An antibody Fv against an HTH family regulatory protein

This site posed a problem of mixed chemistry: hydrophobic side chains on helices lay beside a stretch rich in acidic residues. A binder had to cover the former without stranding the latter away from water.

The target was an HTH family regulatory protein: MQVYKPKEFAKLINVSVATLQRWDREGKLVANRNPADRRFYTQEHYNKVMGIEEDVISTQDRDKTD

The starting Fv was: VH: QVQLVQSGAEVKKPGSSVKVSCKASGGNFKKLAISWVRQAPGQGLEWMGWINPYLDLTNYAQKFQGRVIITADESSNTAYMELNSLKSEDTAVYYCAKDKGPRDSSGYYNYATGLGIWGQGTMVTVSS VL: DIVLTQTPLSLPVSLGDQASISCRSSQSLLDSNGNNLLHWYLQKPGQSPKLLIYKASNRASGVPDRFSGSGSGTDFTLKISRVEAEDLGVYFCSQTYIPTVQTFGAGTKLELK

The two are predicted to dock like this:
């Protein structure tokens, strides 16, 4: 699973780190936190930013095509 | 599969504005990020901007900053691109397009795979 | 801004020829996952662009195996092993290294001699 630090993710999606922090605070894009309470971002966050339709597929449904 | 259907051709005078629509069908519009790309006659493709309706996030190419407004209307599953202060150089076909790659082994779509779904294009002619 | 430079801008061919189109990027398109975020499109006359190759070398669904992509970092190539009439049109490369700010090459027109 791909994870990103805030600077890496901000660069990936062309926003500021401050924008990421604001979205987290506002609940629009809530960051994950590691045991040291530092933000990190995942594929799921990337999907939300890109507005790509995410099929919520159970393990049983993962073998299905569109 | 998501399909993108655009509004019809328009003829405009210099100094006016145009608003092109892009209606999505066959998918959930709230998850639909849309890019706008134009092509002047005999020329290449030019990315204008992009919207993510969920985050209310827009990005515009620097060339169009201040003249382009990209919006979305969730109730009608439609994205809009408005270009103001039209000049003859804005004569082009305007496309909407979406990134949607193939599914991976976990059932999620691949991302950053380029624009896999395109509207049919809208010809905008700006002439005096 | 990431600039993509395509060569040649025009490529006259006979049907059955092999064709080769280059795309050079002003910066590396190789991400931290090892993906080259460079894509190829074909626009046939009177049609919308169609995605052919994504992430440098992967054929999109329904694209014949006579199309192949290669390259890494800053230098990329699209090859057509045997040109058919349906392959004529303009080929564009694009990058999604910054996916919310995409750019395109100027295009290569594949046309009959």
């Amino acid at each position: 699973m791909q994870v990103y630090k805030p600077k890496e993710f901000a660069k990936l999606i062309n926003v500021s780190v401050a924008t990421l922090q604001r979205w987290d605070r506002e609940g629009k894009l809530v960051a994950n936190r590691n045991p040291a309470d530092r933000r990190f971002y995942t594929q799921e966050h990337y999907n939300k930013v890109m507005g790509i339709e995410e099929d919520v597929i159970s393990t049983q449904d993962r073998d299905k095509t569109d | 599969q998501v399909q993108l259907v655009q509004s019809g051709a328009e003829v405009k005078k210099p100094g006016s504005s145009v608003k092109v629509s892009c209606k999505a069908s066959g998918g959930n519009f709230k998850k639909l990020a849309i890019s706008w790309v134009r092509q002047a006659p005999g020329q290449g493709l030019e990315w204008m901007g992009w919207i993510n309706p969920y985050l209310d996030l827009t990005n515009y190419a620097q060339k169009f900053q201040g003249r382009v407004i990209i919006t979305a209307d969730e109730s009608s599953n439609t994205a809009y691109m408005e270009l103001n202060s039209l000049k003859s150089e804005d004569t082009a076909v305007y496309y909407c397009a979406k990134d949607k790659g193939p599914r991976d082994s976990s059932g999620y779509y691949n991302y950053a795979t380029g624009l896999g779904i395109w509207g049919q294009g809208t010809m905008v002619t700006v002439s005096s | 801004d990431i600039v993509l430079t395509q060569t040649p801008l025009s490529l006259p061919v006979s049907l059955g020829d092999q064709a080769s189109i280059s795309c050079r990027s002003s910066q590396s398109l190789l991400d931290s996952n090892g993906n080259n975020l460079l894509h190829w499109y074909l626009q046939k006359p009177g049609q919308s662009p169609k995605l052919l190759i994504y992430k440098a070398s992967n054929r999109a669904s329904g694209v014949p195996d006579r199309f192949s992509g290669s390259g890494s970092g800053t230098d990329f190539t699209l090859k057509i092993s045997r040109v058919e009439a349906e392959d004529l049109g303009v080929y564009f490369c694009s990058q999604t290294y910054i996916p919310t700010v995409q750019t395109f090459g100027a295009g290569t027109k594949l046309e009959l001699k």

All structures and binding effects came from computation, not measurement. Numbering is sequential along each chain; binder residues are marked VH or VL, and unmarked residues belong to the target. Each candidate was compared with the baseline, the best design up to then.

We began with VH Gly27→Asp, VH Arg103→Val and VH Tyr109→Val. The glycine had no steady contact, the arginine formed a salt bridge with Asp66, and the tyrosine grazed Ile52, Glu53 and Asp55. Predicted engagement with the target faded. No reliable pose emerged, so the cause was unclear, though a more negative binder might suit an acidic stretch poorly.

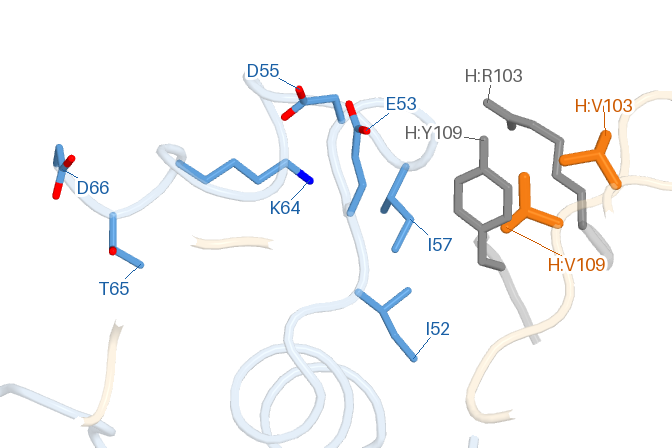
VH Tyr109→Val and VH Arg103→Val near Ile52, Glu53, Asp55 and Asp66, with old side chains gray, new ones orange and target residues blue. Dashes in these pictures mark polar contacts in a single prediction; some don't hold up in repeat predictions, and the text doesn't count them.

Next came VH Leu55→Glu, VL Asn33→Gly and VL Pro99→Thr. The leucine packed against Trp23, Lys28 and Val49, the asparagine against Gln2, and the proline against Leu12, Tyr46 and Met50. The predicted effect on affinity was detrimental. The binder could not be placed with confidence; polar groups in largely hydrophobic surroundings were a plausible cause.

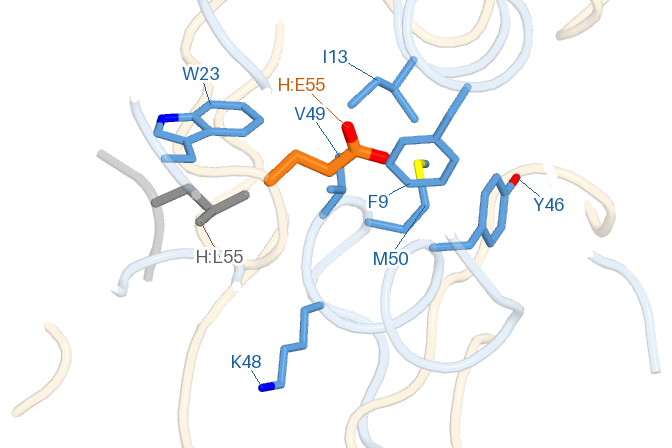
VH Leu55→Glu laid onto the earlier pose, near Trp23 and Val49.

VH Asn28→Ile and VH Asn59→Ser replaced, respectively, a residue without steady contacts and one that brushed Ile13 and Asn14. Modeling suggested that the binder roughly retained its affinity, and the baseline stood. The pose shifted, but the isoleucine only skimmed Glu53 and Val56, and the serine Asn14, so both positions seemed peripheral.

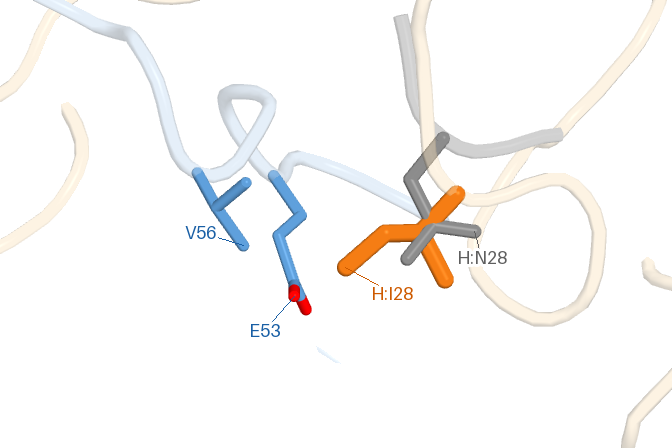
VH Asn28→Ile near Glu53 and Val56.

VL Asn33→Glu altered the residue resting on Gln2. Were the binder to adopt it, the expected result would be little change in binding, so it was not kept. Glutamate still lay against Gln2, and VH Lys31 picked up Glu54. The position apparently tolerated a charge.

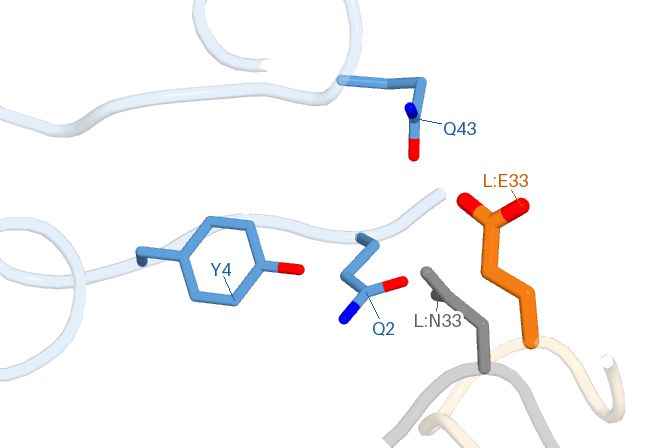
VL Asn33→Glu near Gln2, Tyr4 and Gln43.

VH Asp99→Arg reversed a charge in CDR-H3, where the aspartate had scarcely reached Ile52. It appeared to improve predicted binding and entered the baseline. In a shifted pose, the arginine hydrogen-bonded to Tyr46, packed against Tyr46 and Ile52, and paired backbone to backbone with Glu53. VH Lys31 left Glu53, while VH Lys98 formed a salt bridge with it and VH Lys100 settled against Glu53 and Asp55. Trading an acid for a long, basic side chain probably let the loop approach the acidic stretch.

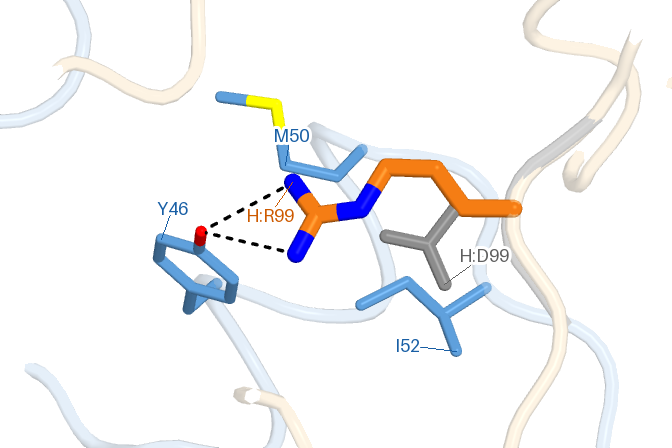
VH Asp99→Arg near Tyr46, Met50 and Ile52, with the old binder laid onto the new pose.

VH Ala33→Gly removed a methyl group that sat against Met50. This form was predicted to grip the target less tightly. Glycine made a backbone hydrogen bond with Gly51, but the pose moved, costing VH Arg99 its bond to Glu53 and VH Lys100 its packing on Glu54 and Asp55. The methyl may have helped seat the binder.

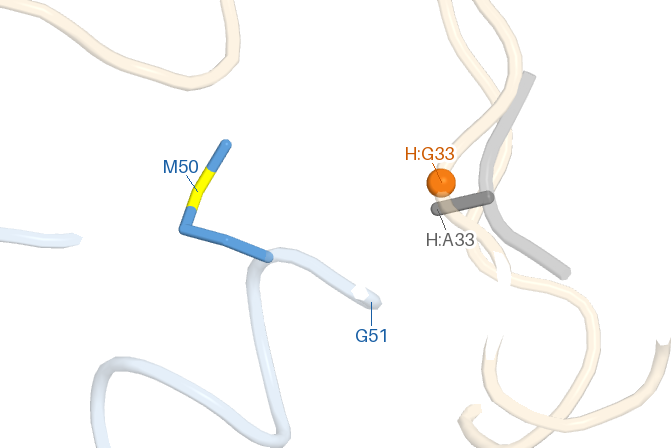
VH Ala33→Gly near Met50 and Gly51, with the old binder laid onto the new pose.

VH Gly101→Ala added a methyl group where the backbone paired with Glu53 and Asp55. Computed engagement intensified, and this candidate became the baseline. The pairing survived, and new hydrogen bonds linked VH Tyr109 to Asp55 and VH Leu55 to Trp23, although some packing on Glu54 and Tyr46 was lost. Alanine perhaps steadied the loop in this setting.

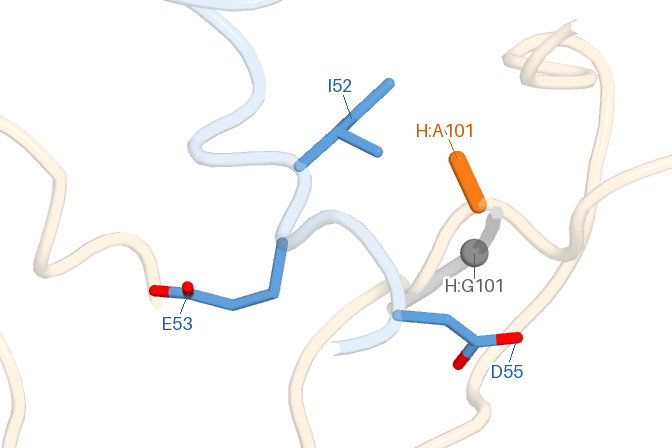
VH Gly101→Ala near Ile52, Glu53 and Asp55.

VH Lys98→Arg exchanged the lysine that bonded to the Gly51 backbone and formed a salt bridge with Glu53. The modeled effect on affinity was unfavorable. Arginine kept the Gly51 bond but lost Glu53, and as the pose shifted, VH Arg99 lost its hydrogen bond to Tyr46. Charge alone seemed insufficient; the broader guanidinium group probably fitted less well.

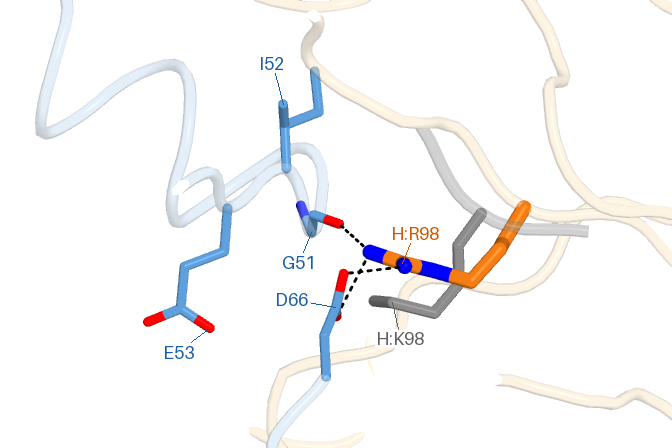
VH Lys98→Arg near Gly51 and Glu53.

The next candidate combined VH Tyr54→Ile, VH Lys98→Asp and VH Ala101→Leu. The tyrosine packed on Lys28 and bonded to it through its backbone, the lysine held Gly51 and Glu53, and the alanine paired with Glu53 and Asp55. Modeling suggested a large loss of affinity. No trustworthy pose remained. Repulsion from Glu53 and crowding by leucine were both plausible, but could not be separated.

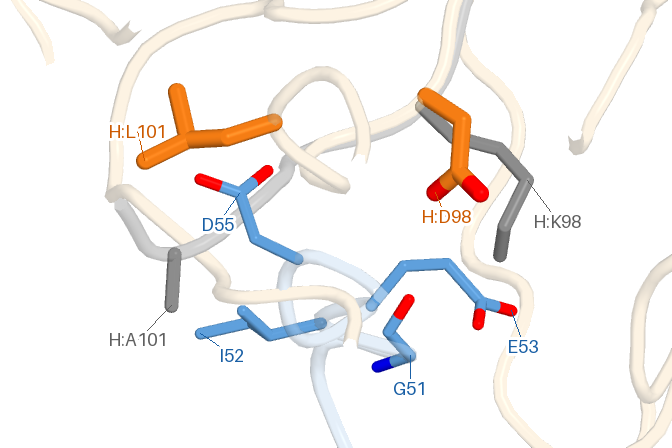
VH Ala101→Leu and VH Lys98→Asp laid onto the earlier pose, near Gly51, Glu53 and Asp55.

VH Ala101→Gly, a reversion at that backbone pairing, came with VH Tyr109→Leu, where the tyrosine lay against Glu54 and Asp55 and bonded to the Asp55 backbone. Were the binder to take on both, the predicted result would be better binding, and both were carried forward. Glycine kept the pairing, while leucine packed against Ile52 and Glu54 and bonded through its backbone to Asn47. VH Arg103 gained a salt bridge with Glu54, and VH Tyr111 left Asn47 and Ile52. Since alanine had earlier outperformed glycine, the leucine or the combination may have been responsible.

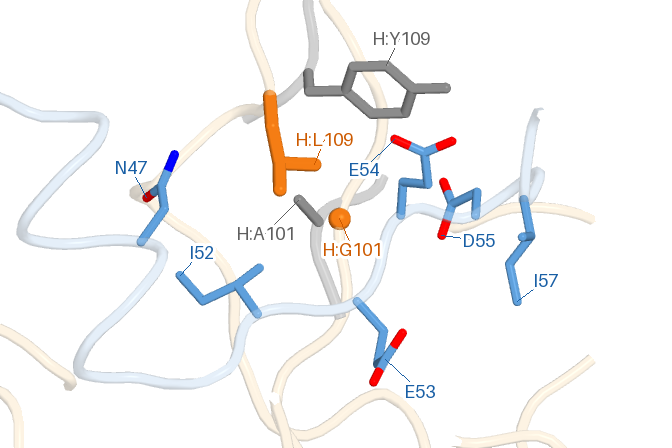
VH Tyr109→Leu and VH Ala101→Gly near Asn47, Ile52, Glu53, Glu54 and Asp55.

VH Tyr111→Gln removed a ring that rested on Gln43 and Tyr46. It appeared to impair binding in the model. Glutamine still touched Tyr46 and added a backbone hydrogen bond to it, but lost Gln43. The broad aromatic face probably covered this helix better.

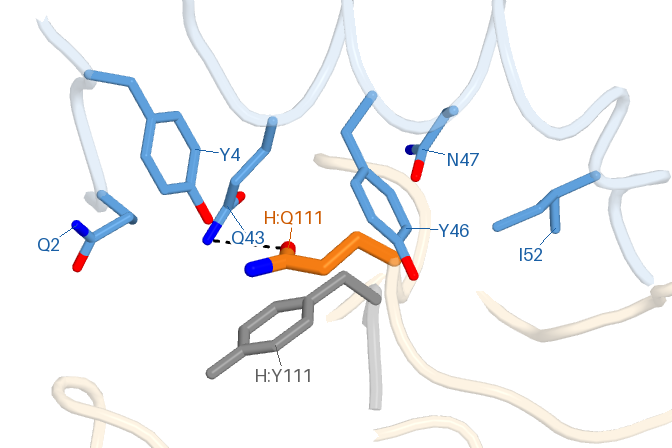
VH Tyr111→Gln near Gln43 and Tyr46.

VH Tyr54→Phe, at the Lys28 contact, was paired with VL Val101→Thr, at a position without a steady target partner. The computed grip of this form was weaker. Phenylalanine kept the packing and the backbone bond, and threonine found no partner, so the contacts left the loss unexplained.

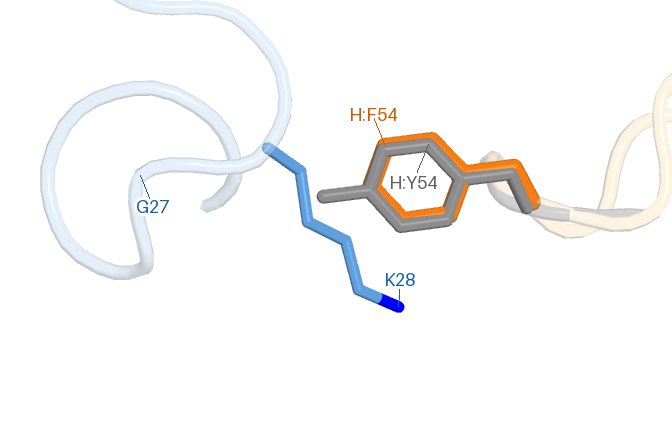
VH Tyr54→Phe near Gly27 and Lys28.

Then came VH Tyr108→Ser, VH Asn110→Asp and VL Gln102→Leu. The tyrosine packed against Met1, the asparagine grazed Asn47 and Ile52, and the glutamine had no steady target contact. Predicted engagement strengthened, and all three joined the baseline. Serine only brushed Gln43, aspartate brushed Gln43, Asn47 and Ile52, and the new leucine stayed off the target. VH Leu109 gained a backbone bond to Gln43, while packing on Val15 and Glu54 lapsed elsewhere. The loop may have seated better, but no single substitution could be credited.

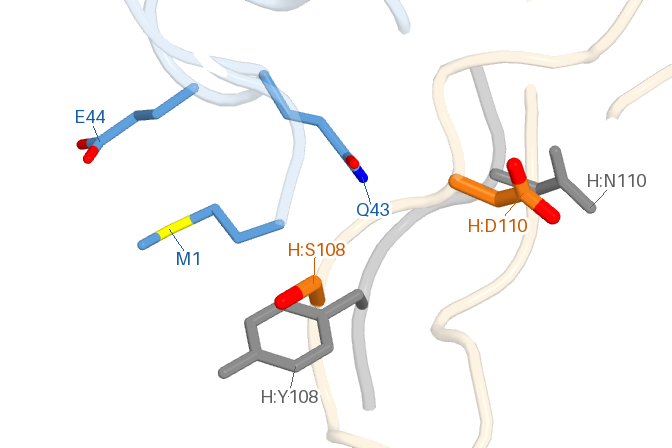
VH Tyr108→Ser and VH Asn110→Asp near Met1, Gln43 and Glu44.

VH Trp50→Ile, VH Lys100→Phe and VH Gly101→Thr followed. The tryptophan covered Met50, the lysine packed on Glu53 and formed a salt bridge with Asp55, and the glycine paired with both acids' backbones. The expected effect on affinity was severely detrimental. Isoleucine still met Met50, phenylalanine lay on Asp55, and threonine hydrogen-bonded to Glu53 and Asp55. But the pose shifted, and VH Lys98 lost its Gly51 bond and Glu53 salt bridge. The new hydrogen bonds apparently could not offset the lost charge pairing.

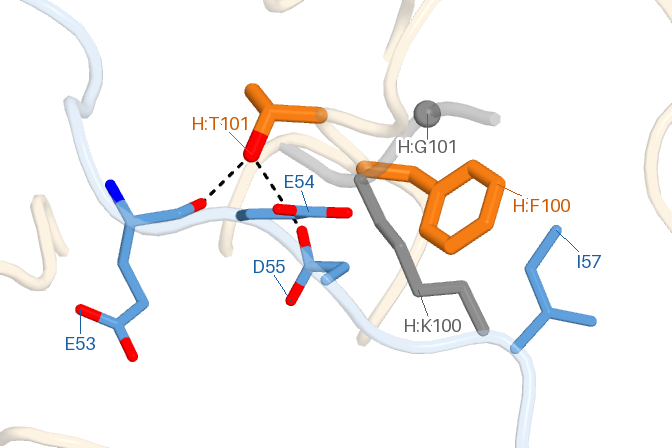
VH Gly101→Thr and VH Lys100→Phe near Glu53, Glu54 and Asp55, with the old binder laid onto the new pose.

Another candidate carried VH Arg103→His, VH Ser108→Gly and VL Thr100→Asp. The arginine formed a salt bridge with Glu54, the serine skimmed Gln43, and the threonine packed against Ile13. Modeling suggested that the binder lost considerable affinity. Histidine offered Glu54 a hydrogen bond in place of the bridge, glycine made no steady contact, and aspartate left Ile13 to bond with Asn14. Packing of VH Ala33 on Met50 and VH Arg99 on Tyr46 also disappeared. Electrostatic and hydrophobic losses probably both contributed.

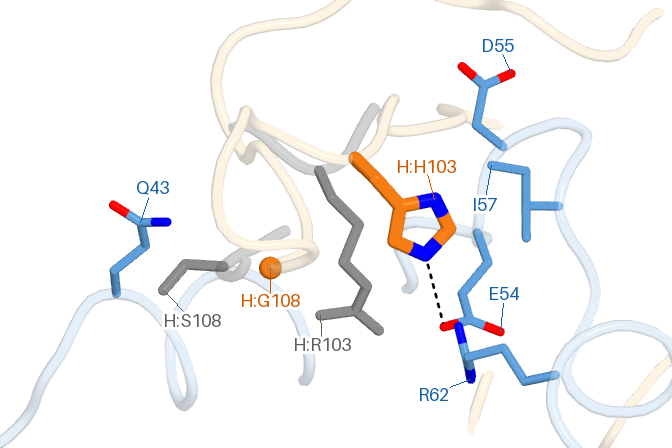
VH Arg103→His and VH Ser108→Gly near Gln43, Glu54 and Asp55.

The best design overall retained VH Asp99→Arg, VH Tyr108→Ser, VH Tyr109→Leu, VH Asn110→Asp and VL Gln102→Leu. It was predicted to bind far better than the start, with a confidently modeled interface.

Its sequence was: VH: QVQLVQSGAEVKKPGSSVKVSCKASGGNFKKLAISWVRQAPGQGLEWMGWINPYLDLTNYAQKFQGRVIITADESSNTAYMELNSLKSEDTAVYYCAKRKGPRDSSGSLDYATGLGIWGQGTMVTVSS VL: DIVLTQTPLSLPVSLGDQASISCRSSQSLLDSNGNNLLHWYLQKPGQSPKLLIYKASNRASGVPDRFSGSGSGTDFTLKISRVEAEDLGVYFCSQTYIPTVLTFGAGTKLELK

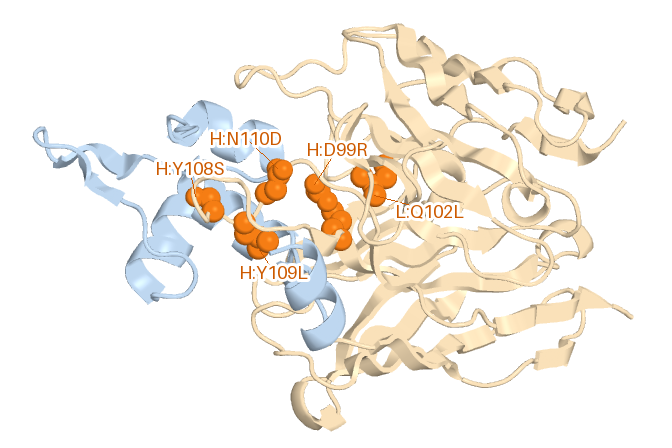
The final complex, with the target pale blue, the binder pale orange and side chains differing from the start as orange spheres.

The predictions favored a basic CDR-H3 along the acidic stretch: VH Lys98 at Glu53, VH Lys100 at Asp55, VH Arg103 at Glu54, and a small residue at VH 101 pairing through its backbone. On the helical surface, they favored VH Arg99 and aromatic VH Tyr111 at Tyr46, with VH Leu109 between Asn47 and Ile52. Nonpolar cover came from VH Ala33, VH Trp50 and VL Pro99 around Met50, VH Leu55 at Trp23 and VL Thr100 at Ile13.

They disfavored glycine at VH 33, arginine at VH 98 and glutamine at VH 111. With less certainty, since those substitutions came in groups, they also argued against removing the basic residues, adding bulk at VH 101 or placing acids on the hydrophobic patches.